# Mutating an antibody Fv against ribosomal protein uS11

The starting design is an antibody Fv that sits on a mostly helical surface of small ribosomal subunit protein uS11 from Prochlorococcus marinus. All structures and binding outcomes here are computed predictions, not measurements.

Target: MAKPTKKTGSKKTKRNVPNGVAHIQSTFNNTIVSIADTAGEVIAWSSAGASGFKGARKGTPFAAQTAAEAAARRALEQGMRQIEVLVRGPGSGRETAIRALQVAGLEITLIRDVTPLPHNGCRRPKRRRV

Starting design: VH: EVQLQQSGAELVRPGASVKLSCTASGFTFTSYFMHWVKQRPEQGLEWIGRIYPKVGLTRYAPKFQDKATITADTSSNTAYLQLSSLTSEDTAVYYCTRELRFGFLIFDYWGQGTTLTVSS VL: DIQMTQTTSSLSASLGDRVTISCRASQDIKNYLNWYQQKPDGTVKLLIYYTDNLQSGVPSRFSGSGSGTDYSLTISNLEQEDIATYFCQQDESLLLTFGGGTKVEIK

H: and L: mark the binder's heavy and light chains, each numbered sequentially; unprefixed residues belong to the target. CDR-H3 lies across Phe53, Phe62, Glu69, Arg73 and Val103. CDR-H2 meets Leu76 and Glu77, while CDR-L1 and CDR-L3 hold Arg99. Each mutant is made from the template, the best design so far.

## Mutant 1

H:Arg101 rests on Phe53 and hydrogen-bonds to the Gly52 backbone, while H:Leu105 touches Val103. Does H:p.Arg101Lys with H:p.Leu105Phe outperform the template?

No, it is predicted to underperform, and the template stays. No reliable pose emerges, so contacts cannot explain the loss.

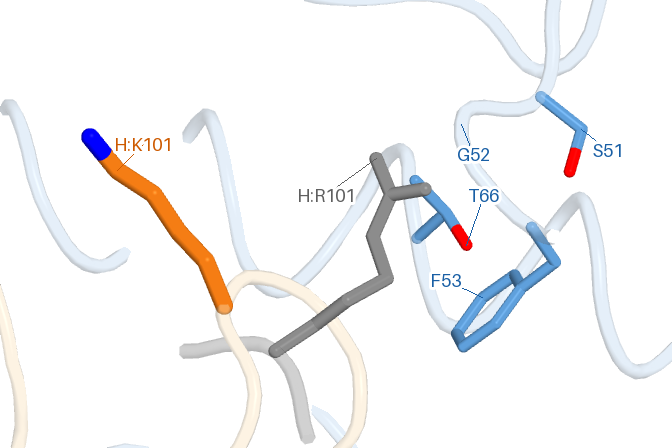
H:p.Arg101Lys is shown with the old side chain gray, the new one orange, and target Gly52, Phe53 and Thr66 blue. In every panel, a dashed line is a polar contact in that particular model; the text goes by what most predictions agree on, which may be fewer bonds.

## Mutant 2

Framework residue L:Tyr49 lies against Phe53, and L:Leu94 grazes Val103. Should L:p.Tyr49Trp with L:p.Leu94Met be avoided?

No, the pair boosts predicted binding and enters the template. L:Trp49 spans Phe53, Ala56 and Phe62, and L:Met94 settles against Val103. Ala104 gains contact with H:Phe102 but loses its backbone hydrogen bond to H:Arg50. The broader ring and flexible methionine probably cover more nonpolar surface, though their contributions cannot be separated.

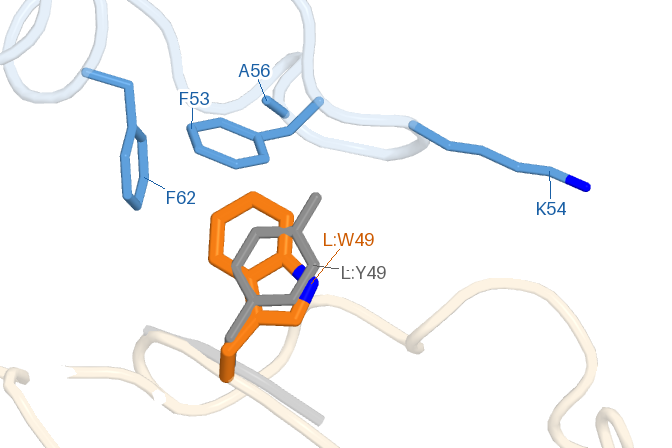
L:p.Tyr49Trp appears beside Phe53, Ala56 and Phe62.

## Mutant 3

H:Tyr52 hydrogen-bonds to Glu77, and L:Tyr32 leans on Arg99. H:Arg101 now touches Phe53 and Thr66 and forms a salt bridge with Glu69. Is combining H:p.Tyr52Arg, H:p.Arg101Phe and L:p.Tyr32Phe enhancing, neutral or detrimental?

Strongly detrimental to predicted affinity, so none is kept. The mutant cannot be placed confidently. Phenylalanine cannot supply the Glu69 salt bridge, which is one possible cause.

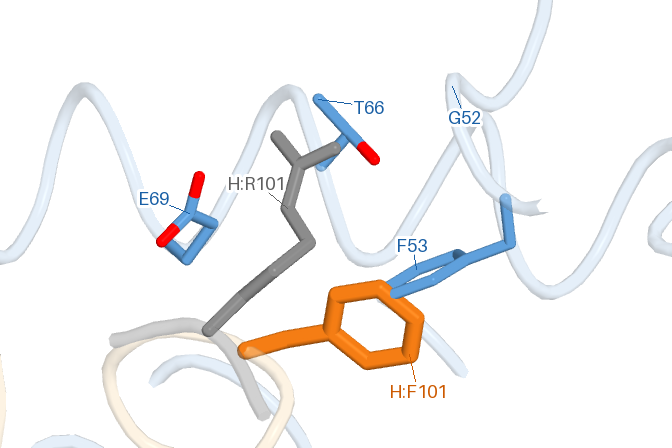
H:p.Arg101Phe is overlaid on the template's pose near Phe53, Thr66 and Glu69.

## Mutant 4

In CDR-L1, the L:Tyr32 ring lies against Arg99. Should we expect L:p.Tyr32Glu to leave binding intact or change it?

Expect a large change for the worse; the template keeps tyrosine. There is no dependable pose to inspect. Glutamate might seem suited to arginine, but L:Asp91 already pairs with Arg99, so the mutation may sacrifice ring packing only to crowd negative charges together.

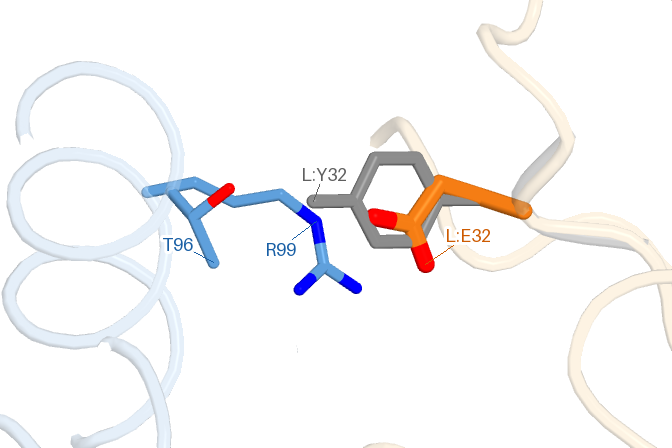
L:p.Tyr32Glu is overlaid on the template's pose near Thr96 and Arg99.

## Mutant 5

H:Leu57 contacts Leu76 and Arg81, while L:Trp49 covers Phe53, Ala56 and Phe62. Does H:p.Leu57Ser with L:p.Trp49Tyr make a weaker or stronger partner?

Weaker, by prediction, and both are dropped. The binder shifts: H:Ser57 only brushes Leu76 and Arg81, L:Tyr49 retains just Phe62, and H:Leu100 and H:Phe104 leave Phe53. Reduced nonpolar packing is a likely cause, but either mutation could be responsible.

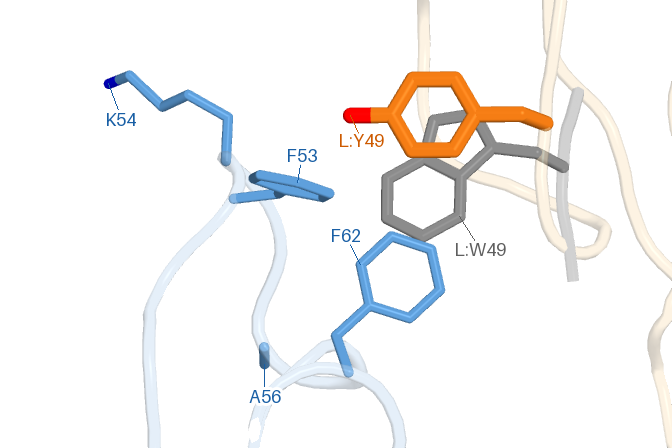
L:p.Trp49Tyr appears beside Phe53, Ala56 and Phe62.

## Mutant 6

In CDR-H2, H:Leu57 still rests on Leu76 and Arg81. Which label fits H:p.Leu57Val: beneficial, detrimental or neutral?

Beneficial for modelled binding, so valine joins the template. H:Val57 merely skims Arg81, and the contacts do not explain the gain. A compact, beta-branched side chain may suit the loop better.

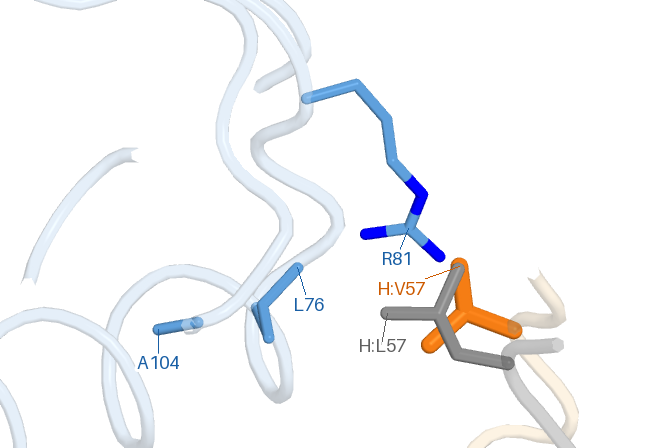
H:p.Leu57Val appears with Leu76, Arg81 and Ala104.

## Mutant 7

H:Arg101 touches Phe53; H:Phe102 lies against Glu69, Arg73 and Ala104; L:Asn53 grazes Arg57 and Phe62. Does combining H:p.Arg101Ser, H:p.Phe102Val and L:p.Asn53Phe outperform the template?

No, it is predicted to underperform badly and is discarded. Its placement is uncertain. Shrinking neighboring CDR-H3 side chains plausibly removes central packing, although the light-chain mutation may contribute.

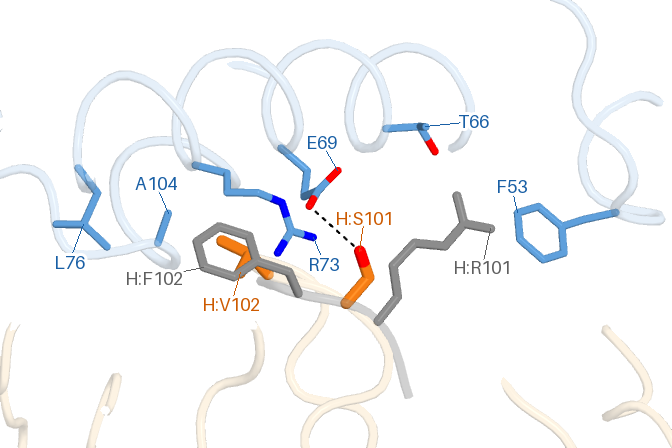
H:p.Phe102Val and H:p.Arg101Ser appear with Phe53, Glu69, Arg73 and Ala104.

## Mutant 8

H:Val55 contacts Glu77, H:Arg59 brushes Gln102 and Gly105, and L:Tyr50 rests on Phe62. Should the combination of H:p.Val55Leu, H:p.Arg59Lys and L:p.Tyr50Asn be avoided?

Yes, predicted binding drops sharply, and the template stands. No trustworthy pose results. Losing the aromatic ring against Phe62 is the least conservative change and a reasonable suspect, but it is not tested alone.

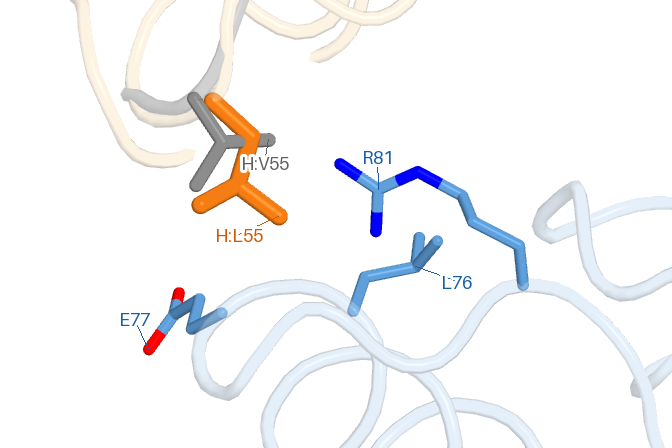
H:p.Val55Leu is overlaid on the template's pose near Leu76, Glu77 and Arg81.

## Mutant 9

H:Phe33 touches Ala104, H:Leu105 touches Val103, and H:Glu99 has no persistent target contact. Is combining H:p.Phe33Tyr, H:p.Glu99Gln and H:p.Leu105Ile enhancing, neutral or detrimental?

Enhancing for predicted affinity, and this becomes the template. H:Tyr33 keeps its packing and adds a hydrogen bond to the Ala104 backbone. H:Ile105 stays on Val103, and H:Gln99 remains without a steady partner.

Elsewhere, H:Arg101 gains a hydrogen bond to Thr66 and the H:Gly103 backbone bonds to Glu69 and Arg99, while H:Phe104 leaves Phe53. The added hydrogen bonding probably helps, though no single mutation can take the credit.

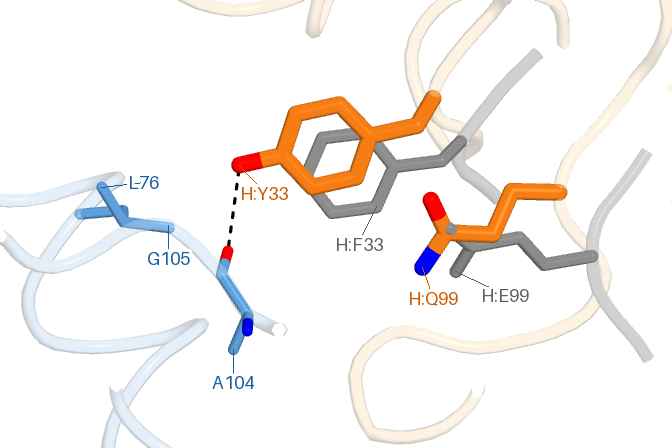
H:p.Phe33Tyr and H:p.Glu99Gln appear with Leu76, Ala104 and Gly105.

## Mutant 10

H:Tyr33 packs against Ala104 and bonds to its backbone, while L:Tyr50 meets Phe62. Should we expect H:p.Tyr33Arg with L:p.Tyr50Arg to leave binding intact or change it?

Expect a change much for the worse; neither is retained. The pose is unresolved, but flexible, charged arginines seem poor substitutes for rings facing nonpolar residues.

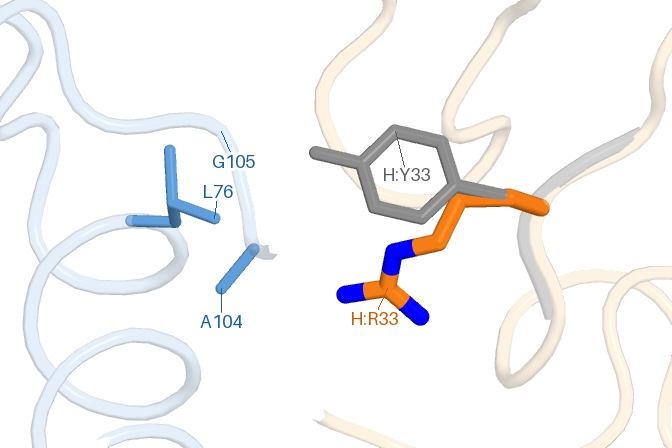
H:p.Tyr33Arg is overlaid on the template's pose near Leu76, Ala104 and Gly105.

## Mutant 11

H:Tyr33 and H:Ile105 cover the adjacent Ala104 and Val103, respectively. Does H:p.Tyr33Asn with H:p.Ile105Met make a weaker or stronger partner?

Far weaker in the prediction, leaving the template unchanged. No convincing pose is found. Asparagine may be too short to reproduce tyrosine's packing and hydrogen bond, and methionine may also fit less well.

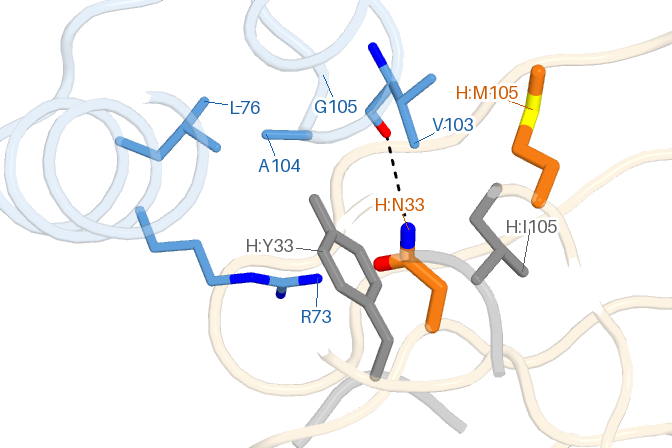
H:p.Tyr33Asn and H:p.Ile105Met appear with Leu76, Val103 and Ala104.

## Mutant 12

H:Val55 now makes only glancing contact with Leu76, Glu77 and Arg81. Which label fits H:p.Val55Phe: beneficial, detrimental or neutral?

Detrimental to computed binding, so valine stays. H:Phe55 reaches Gly79, but H:Tyr52 and H:Lys54 stop packing against Glu77, and H:Arg101 loses its hydrogen bond to Thr66. The bulky ring apparently disturbs more useful contacts than it adds.

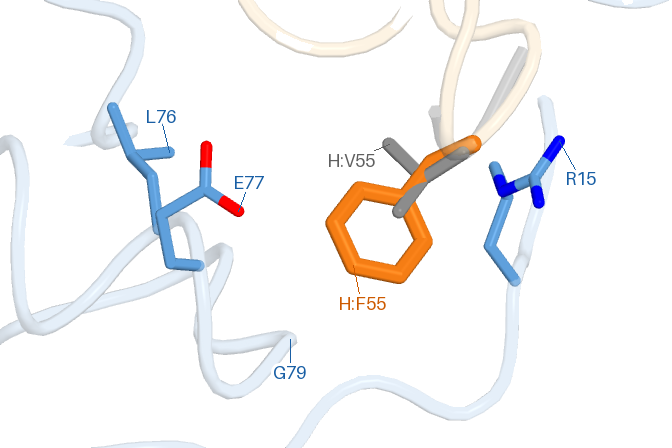
H:p.Val55Phe appears near Leu76, Glu77 and Gly79, with the template overlaid on the mutant's pose.

## Mutant 13

The H:Gly103 backbone hydrogen-bonds to Gln65, Glu69 and Arg99, whereas L:Asp52 and L:Ser56 have no lasting target contacts. Does combining H:p.Gly103Ile, L:p.Asp52Asn and L:p.Ser56Thr outperform the template?

No, its predicted binding is far poorer, and it is set aside. The pose moves, and H:Ile103 presses against Gln65 and Glu69, keeping only the Arg99 hydrogen bond. H:Phe102 gains contact with Glu69, but H:Arg101 loses its bonds to Thr66 and Glu69, and H:Phe104 leaves Gln65. Glycine probably lets the backbone approach closely, although the light-chain mutations cannot be excluded as causes.

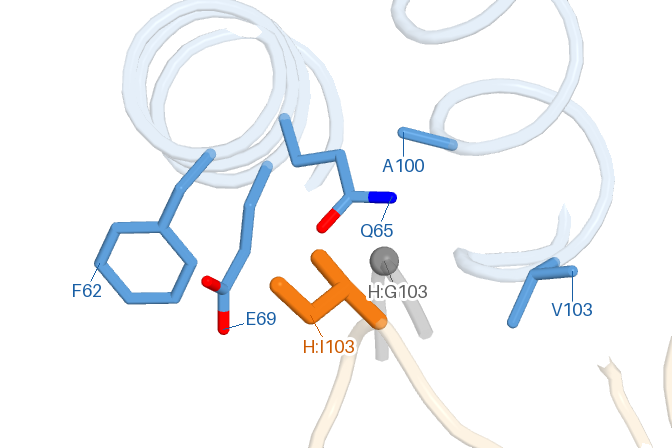
H:p.Gly103Ile appears with Phe62, Gln65, Glu69 and Val103.

## Mutant 14

H:Phe102 nestles against Arg73, Leu76 and Ala104. Should H:p.Phe102Asp be avoided?

Yes, predicted binding falls steeply, so phenylalanine remains. H:Asp102 only grazes Gln65 and Thr66, H:Arg101 loses its bonds to Thr66 and Glu69, and L:Trp49 leaves Phe62. Despite the charge on Arg73, this patch seems to need a large nonpolar group, and nearby Glu69 may repel aspartate.

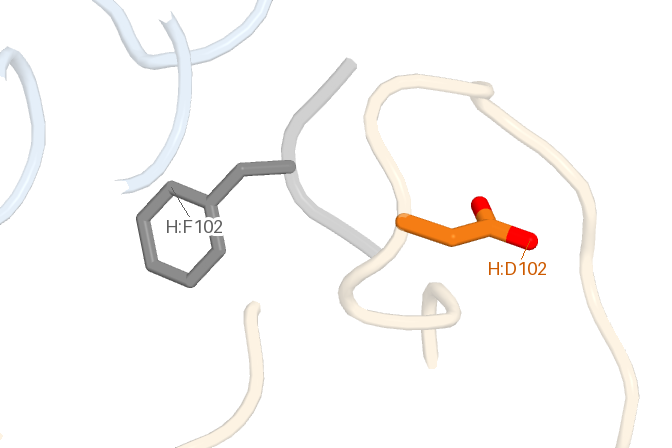
H:p.Phe102Asp is shown with the template overlaid on the mutant's pose and no target residues drawn.

## What this target wants from a binder

The best design is mutant 9, carrying H:p.Phe33Tyr, H:p.Leu57Val, H:p.Glu99Gln, H:p.Leu105Ile, L:p.Tyr49Trp and L:p.Leu94Met. Its predicted binding is far better than the starting design's, with moderate confidence in the modelled interface.

Final design: VH: EVQLQQSGAELVRPGASVKLSCTASGFTFTSYYMHWVKQRPEQGLEWIGRIYPKVGVTRYAPKFQDKATITADTSSNTAYLQLSSLTSEDTAVYYCTRQLRFGFIIFDYWGQGTTLTVSS VL: DIQMTQTTSSLSASLGDRVTISCRASQDIKNYLNWYQQKPDGTVKLLIWYTDNLQSGVPSRFSGSGSGTDYSLTISNLEQEDIATYFCQQDESMLLTFGGGTKVEIK

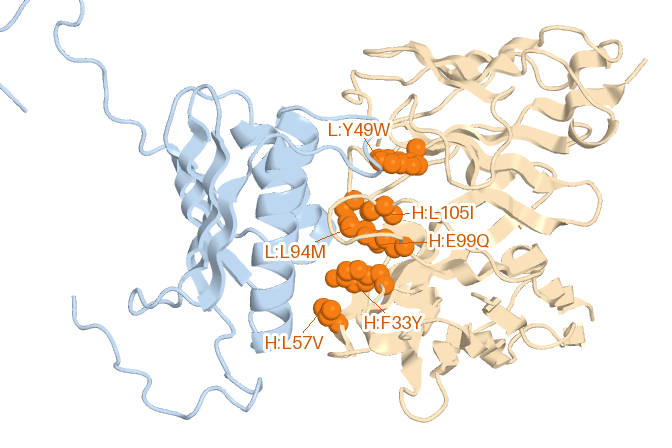
The final complex shows the target in pale blue, the binder in pale orange and the mutated side chains as orange spheres.

The predictions favor a CDR-H3 that fits closely against the helices: aromatic H:Phe102 on Arg73, Leu76 and Ala104, tiny H:Gly103 bonding through its backbone, and positive H:Arg101 pairing with Glu69.

Around it, they favor aromatic L:Trp49, L:Tyr50 and H:Phe104 against Phe62, nonpolar H:Ile105 and L:Met94 against Val103, and the hydroxyl-bearing ring of H:Tyr33 at Ala104. L:Tyr32 and acidic L:Asp91 hold Arg99, while H:Tyr52 and basic H:Lys54 hold Glu77, with compact H:Val55 and H:Val57 nearby.

The clearest predicted liabilities, each tested alone, are an acid replacing L:Tyr32 or H:Phe102 and a bulky ring replacing H:Val55. Combined mutations also suggest, less firmly, that it is best to avoid enlarging H:Gly103, replacing H:Arg101, or removing the rings of H:Tyr33 and L:Tyr50.